# Tuning a minibinder against a TOBE domain protein

The starting design is an 81-residue minibinder that sets its third and fourth helices against the strands and loops of its target, a TOBE domain-containing protein from Flammeovirga.

Target sequence: MNRFTGIITRIDGQQNIHQLSIQLNDVSFRALIIDHEINPINFSVGDKVGVIFKDSEVFMGKDHIEHISIQNQVSGVIKNIEIGDVLSRVFLETSIGMVSSLISSSSVKRLDFKKGEKACAFIKTNEIILEKI

Starting binder sequence: SPETKEEIAEKIIAKFAELDGEKGKEAARILAEKAKGMSKGEEPEKLFVRTAARFINELVPEGSEPEKELFSLAFRLPMAN

Computed backbone of the complex, before any changes:
């Protein structure tokens, strides 16, 4: 589970559907929040929040991709790789902290991910969980 | 050496004072007043950060280098000593 602290900088949208912008160090994340009658949104610009996403929801690539719909992209250097038979965990050292990604071992091999090399982590806006601090 | 909360606040205020026109200078004055209370606790600090974020959204073009710099400063402020 990835967990970081951020500051809400912008809230867009109306009624039930909002996109929040959250500053994490020098990176701006986007989170899609759907309000429900039982759990209404209660965030404000300037709030300090926890930013949480599963390592299984982190995609990995070799570099930033400009022409793709995934808005959250964080570049860094591979610190370590824990190789399993089917799944591998990639640890990416970034400006926001250590990002953990759980991807197939065949993907690690195919993309030739190695300790000390550059890579980029990708996280969809709807996979972000926000927590009030 | 790590920046203090006061040093970060001063940078934010200065960047608003450098904006063209009266609105930037007015934002800087308001932020300077709120900065006086920040050492007294978490609530005055939250008020400073919230006010700064609102002014950034109002006065600074989205996606610009000044916007990126200001939001980075606003992030670092509550994390500093």
């Amino acid at each position: 589970m990835n967990r970081f602290t951020g500051i809400i900088t912008r809230i867009d949208g109306q009624q039930n559907i909002h996109q929040l912008s959250i500053q994490l160090n020098d990176v701006s994340f986007r989170a899609l929040i759907i309000d429900h009658e039982i759990n209404p949104i209660n965030f404000s610009v300037g709030d300090k929040v926890g930013v949480i996403f599963k390592d299984s929801e982190v995609f990995m690539g070799k570099d930033h991709i400009e022409h793709i719909s995934i808005q959250n992209q964080v570049s860094g250097v591979i610190k370590n790789i824990e190789i399993g038979d089917v799944l591998s965990r990639v640890f990416l050292e970034t400006s926001i902290g250590m990002v953990s990604s759980l991807i197939s071992s065949s993907s690690v091999k195919r993309l030739d991910f190695k300790k000390g090399e550059k890579a980029c982590a990708f996280i969809k806006t709807n996979e972000i969980i926000l927590e009030k601090i | 050496s790590p920046e203090t909360k006061e040093e970060i606040a001063e940078k934010i205020i200065a960047k608003f004072a450098e904006l063209d026109g009266e609105k930037g200078k007015e934002a800087a004055r308001i932020l300077a007043e709120k900065a006086k209370g920040m050492s007294k606790g978490e609530e005055p600090e939250k008020l400073f950060v919230r006010t700064a974020a609102r002014f950034i959204n109002e006065l600074v073009p989205e996606g610009s280098e000044p916007e990126k710099e200001l939001f980075s400063l606003a992030f670092r402020l509550p994390m500093a000593n």

On binder helix 3, Arg50 forms a salt bridge with target Asp47 and a hydrogen bond to the backbone of target Val45, while Asn57 bonds to the backbone of target Thr9. In a binder loop, Glu62 pairs with target Arg10. Helix 4 supplies packing: Phe71 against target Thr9 and Gln23, Phe75 across target Gly6, Gln23, Leu24 and Asn25, Pro78 on target Ile7, and Met79 against target Thr5 and Lys48.

Every structure, gain, loss and neutral effect here is a computational estimate rather than a measurement. Each variant makes its replacements in the binder, starting from the best design so far.

## R54K and F75I

Do R54K and F75I help or hurt? They are predicted to hurt, and both are dropped. Binder Arg54 only grazes target Val45, whereas Phe75 covers a broad patch. The variant has no reliable placement, but branched isoleucine plausibly cannot cover what a flat ring does.

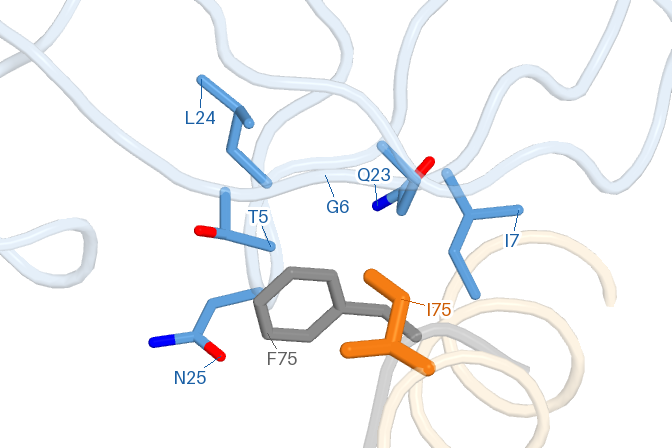
F75I, with the old side chain gray, the new one orange, and target residues including Gly6, Gln23, Leu24 and Asn25 blue. Only one of the repeated predictions is pictured each time, with dashes for its possible hydrogen bonds; a bond that most other predictions lack is treated as absent in the text.

## E62R and F71Y

What is the predicted effect of E62R with F71Y on binding? Negative. E62R puts a positive charge where the binder pairs with target Arg10, and F71Y adds a hydroxyl to the ring beside target Thr9 and Gln23. Repulsion is a reasonable suspect, though no dependable pose emerges and either replacement could be responsible.

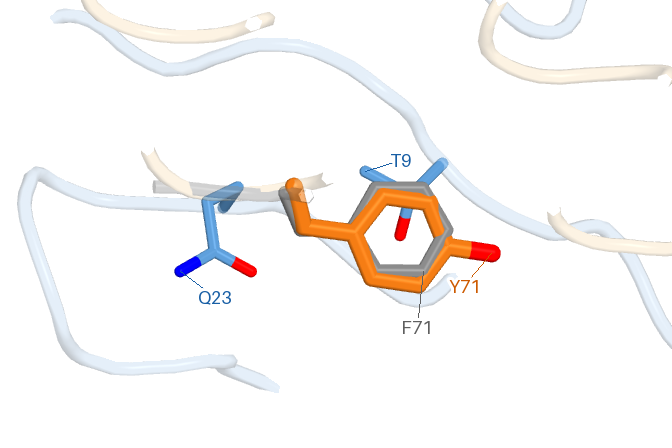
F71Y beside target Thr9 and Gln23.

## R50H and F75M

What do R50H and F75M do to the modelled strength of the complex? They weaken it. Histidine is shorter than arginine and mostly uncharged, so it probably gives up the salt bridge to target Asp47. Methionine meanwhile trades a rigid ring for a flexible chain. How this variant sits is uncertain.

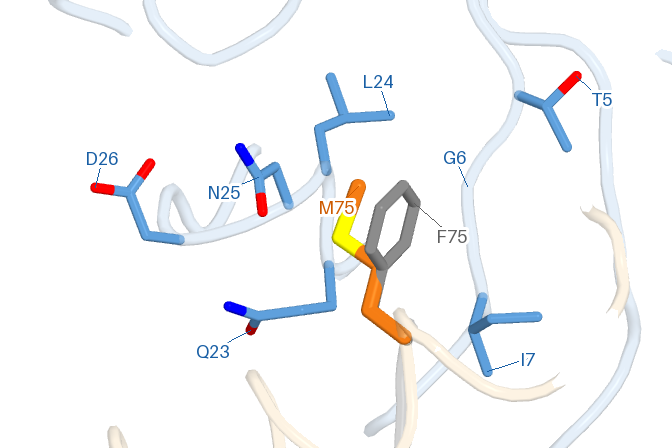
F75M laid onto the earlier design's pose, near target Gly6, Gln23, Leu24 and Asn25.

## V49S

What is the expected affinity change for the V49S variant? A decrease. Binder Val49, on helix 3, only brushes target Ile7 and Gly46, yet serine leaves the binder without a convincing placement. Such light contacts do not explain the loss.

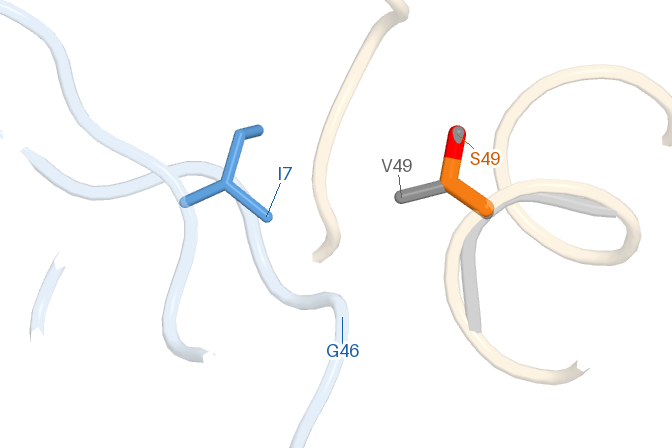
V49S overlaid on the earlier pose, with target Ile7 and Gly46.

## A53R and F75Y

Would the binder bind better or worse after A53R and F75Y? Worse, the prediction says, and no clear pose results. Binder Ala53, on helix 3, just reaches target Val45, and a long, charged arginine may be hard to accommodate there. The effect of the added hydroxyl at binder position 75 cannot be separated out.

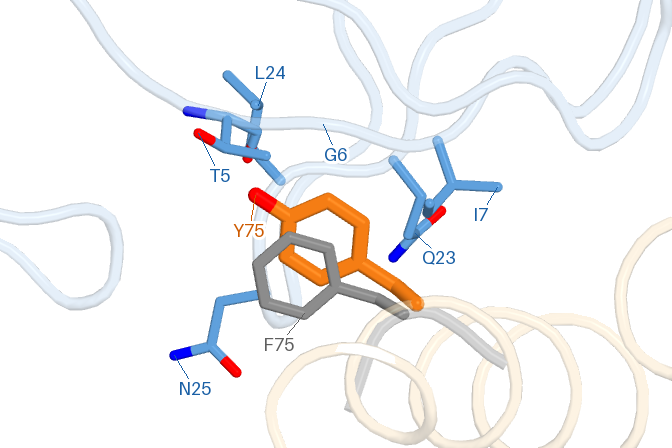
F75Y on the earlier pose, among target Gly6, Gln23, Leu24 and Asn25.

## M79F

Is M79F predicted to let the binder engage the target more strongly? No, less strongly. Binder Met79 can bend to fit against target Thr5 and Lys48. A wide, stiff ring may fit less easily, although its contacts cannot be assigned with confidence.

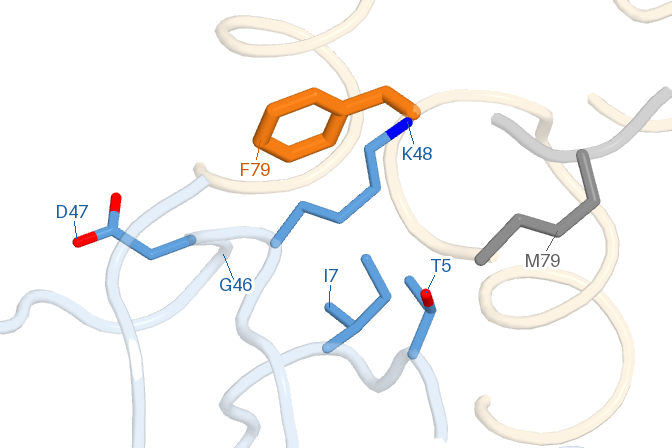
M79F superimposed on the earlier pose, near target Thr5, Ile7 and Lys48.

## E62Q and F75M

Do E62Q and F75M help or hurt predicted binding? They hurt, so the starting design remains the best so far. Glutamine keeps roughly the shape of binder Glu62 but lacks the charge that attracts target Arg10, and methionine again removes the Phe75 ring. Either loss could account for the poorly defined complex.

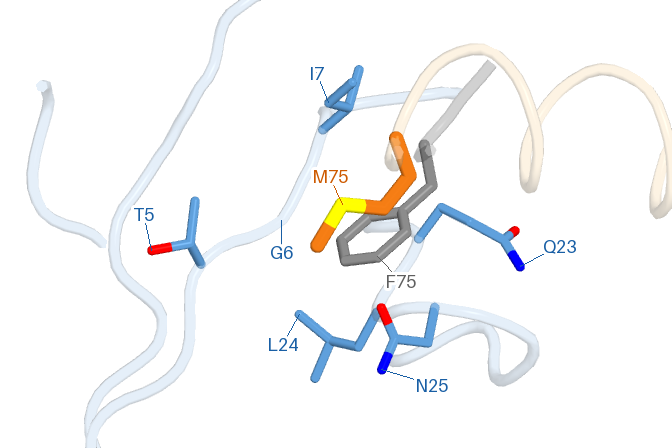
F75M with target Gly6, Gln23, Leu24 and Asn25.

## A53V

What is the computed effect of A53V on binding? Positive, and by a wide margin. Where alanine scarcely reaches target Val45, valine rests against both Val45 and Thr9. Its two extra methyl groups appear to fill a gap beside the nonpolar parts of those side chains without burying a charge. Val53 is carried forward.

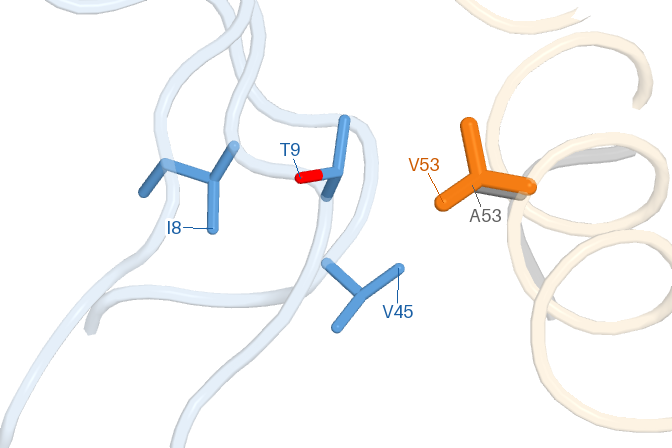
A53V beside target Ile8, Thr9 and Val45.

## E62T and F75L

What do E62T and F75L do to the predicted strength of the complex? They weaken it greatly, leaving no trustworthy pose. Short, neutral threonine cannot form the salt bridge to target Arg10. Binder Phe75 now also touches target Ile7, and leucine, though hydrophobic, probably covers less of this patch.

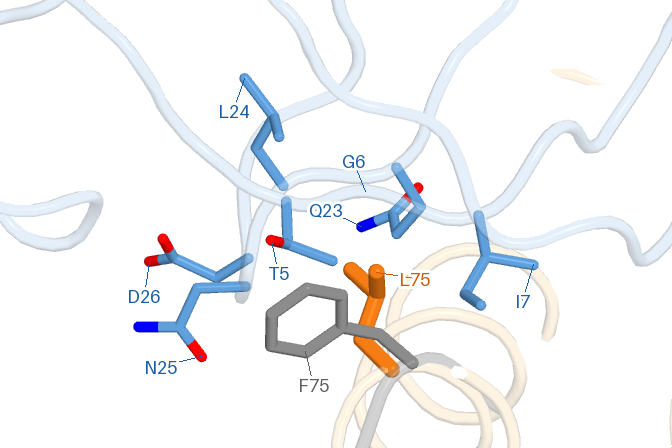
F75L placed on the earlier pose, near target Gly6, Ile7, Gln23, Leu24 and Asn25.

## F71W

What is the expected affinity change for the F71W variant? A large decrease. Tryptophan keeps the aromatic character of binder Phe71, so its bulk is the likelier problem against target Thr9 and Gln23. Without a reliable pose, crowding remains an inference.

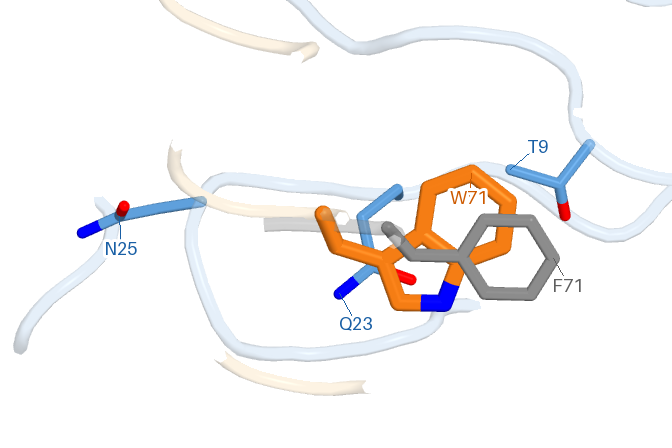
F71W with target Thr9, Gln23 and Asn25.

## V49F

Would the binder be expected to bind better or worse after V49F? Far worse. The faint contact of binder Val49 with target Ile7 and Gly46 resembles a gap to fill, but phenylalanine yields no settled arrangement. There may be too little room for a ring so near the target's backbone.

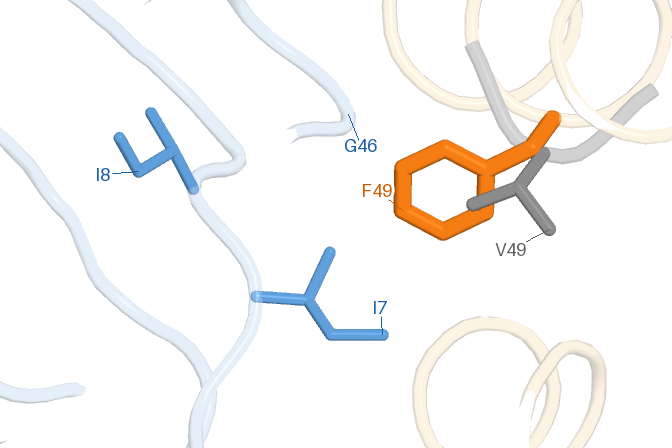
V49F next to target Ile7, Ile8 and Gly46.

## F75P and P78K

Will F75P and P78K let the binder engage the target more strongly? No, much less strongly in the model, with no clear placement. Proline removes the broad face of binder Phe75 and, lacking a backbone NH, may distort helix 4. Lysine brings a charge to where binder Pro78 meets the target's nonpolar Ile7.

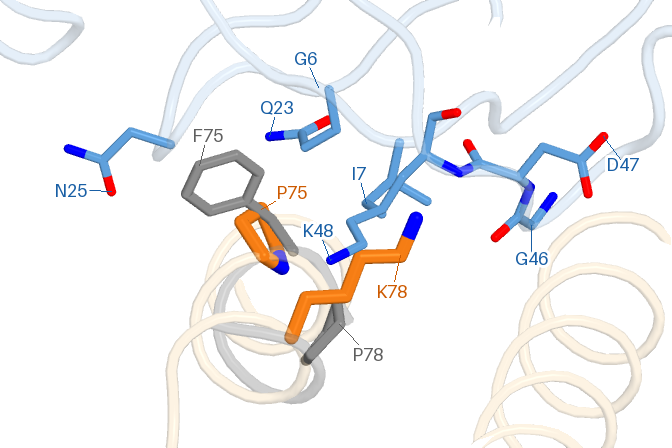
F75P and P78K laid onto the earlier pose, with target Gly6, Ile7, Gln23, Asn25 and Lys48.

## F71Y and F75L

Do F71Y and F75L help or hurt? They are predicted to hurt badly, and the A53V design stays the best so far. Both look conservative, but they alter two binder rings that share target Gln23, and the pose becomes uncertain. Each has appeared in another losing pair, so their separate costs are unknown.

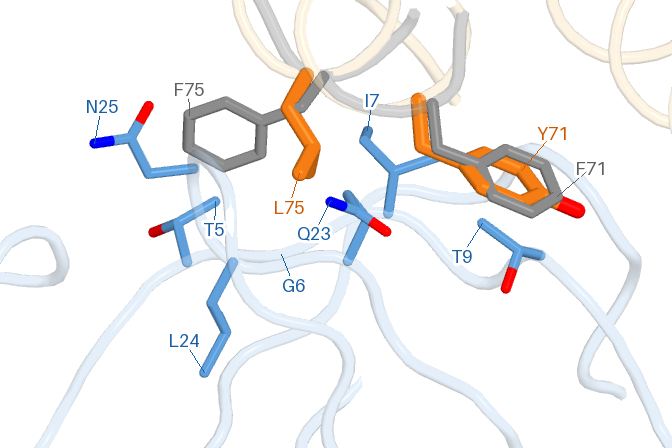
F71Y and F75L overlaid on the earlier pose, near target Gly6, Thr9, Gln23 and Asn25.

## V49S and F75Y

What is the predicted effect of V49S with F75Y? Positive, and both are kept. In place of valine's glancing contact, binder Ser49 makes a hydrogen bond to the backbone of target Gly46. Tyr75 keeps a ring over target Gly6, Gln23, Leu24 and Asn25, though it loses Ile7. Elsewhere, binder Arg50, Val53 and Pro78 gain packing against target Ser44, Gly46 and Lys48, respectively.

On the starting design, V49S loses alone and F75Y loses alongside A53R. Perhaps Val53 seats helix 3 so that serine can reach its partner, but neither replacement can take sole credit.

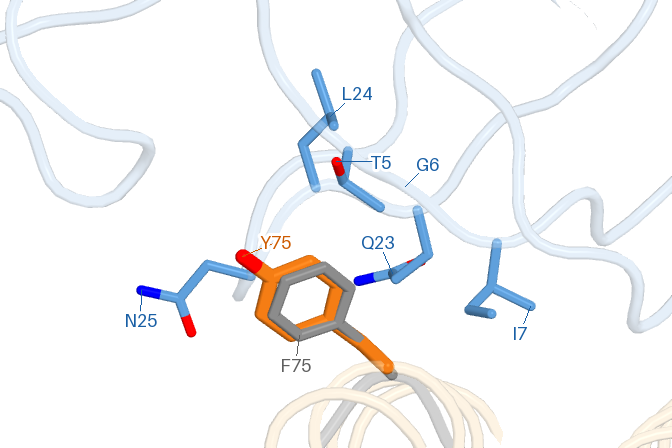
F75Y among target Gly6, Gln23, Leu24 and Asn25.

## S72Q and P78V

What do S72Q and P78V do to the computed strength of the complex? They strengthen it, and both go forward. Binder Ser72, on helix 4, hardly meets target Gln23 and Asn25, while the longer glutamine lies against target Asp26. Val78 retains proline's packing with target Ile7 and Lys48 and adds a hydrogen bond from its own backbone to Lys48. Longer reach, a backbone freed from proline's ring, or both may explain the gain.

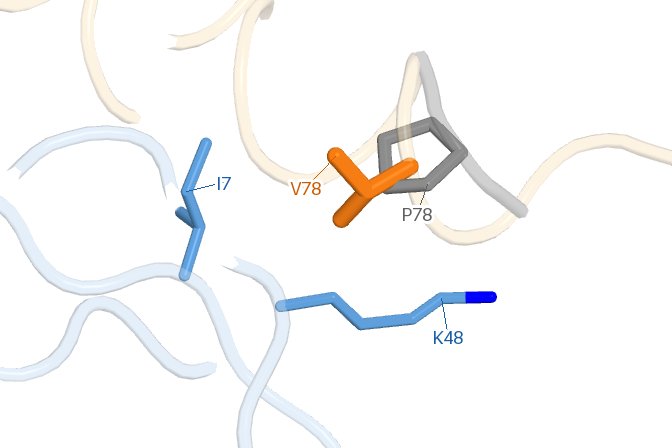
P78V beside target Ile7 and Lys48.

## K46N and M79Q

What is the expected affinity change for K46N with M79Q? None to speak of, so neither is kept. Binder position 46, on helix 3, only skims target Asp47 with either side chain. Gln79 keeps methionine's packing against target Thr5 and adds a hydrogen bond to that residue's backbone. The bond may merely repay the cost of taking water away from the amide.

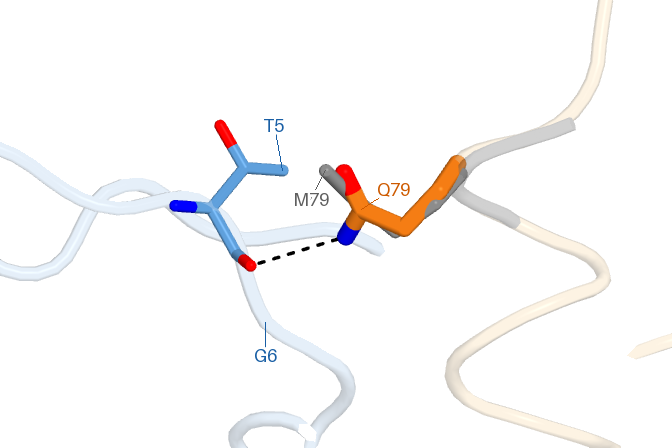
M79Q with target Thr5 and Gly6.

## R54K

Would the binder bind better or worse after R54K? Neither: predicted binding is similar, and Arg54 stays. By now this helix 3 arginine leans on target Val45, and lysine does likewise, presumably because both have a long hydrocarbon stem. This points to F75I as the cause of the first variant's loss, although the background differs.

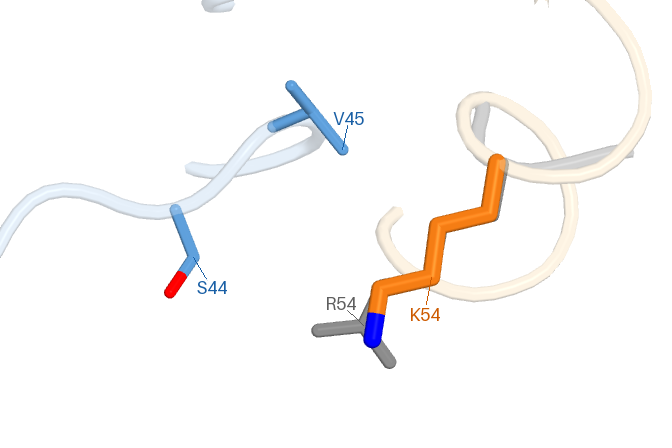
R54K near target Ser44 and Val45.

## What this target wants from a binder

The best design overall carries V49S, A53V, S72Q, F75Y and P78V. It is predicted to bind far better than the start, with a confidently modelled interface.

Final binder sequence: SPETKEEIAEKIIAKFAELDGEKGKEAARILAEKAKGMSKGEEPEKLFSRTAVRFINELVPEGSEPEKELFQLAYRLVMAN

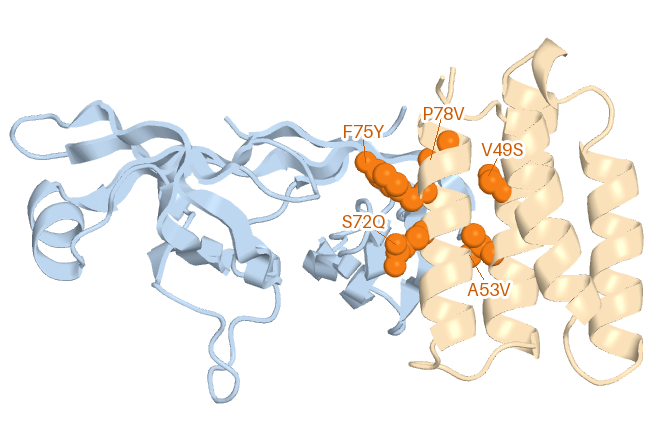
The whole final complex, with the target pale blue, the binder pale orange, and side chains that differ from the start as orange spheres.

On binder helix 3, the predictions favor a compact hydrophobic residue at 53, where valine against target Thr9 and Val45 gives the only gain traced to a single replacement. Around it they favor polar groups that meet the target's backbone: Asn57, never varied, and Ser49 when Val53 and Tyr75 are present. The salt bridges from binder Arg50 to target Asp47 and from binder Glu62 to target Arg10 look worth keeping, though both are only ever altered alongside another replacement. Position 54 accepts arginine or lysine.

On helix 4, the favored set is phenylalanine at 71, phenylalanine or tyrosine at 75 over the target's Gly6 patch, Gln72 together with Val78, and a flexible chain at 79. The predictions argue against phenylalanine at 49 or 79 and tryptophan at 71, and every variant that gives up the aromatic ring at 75 fares worse.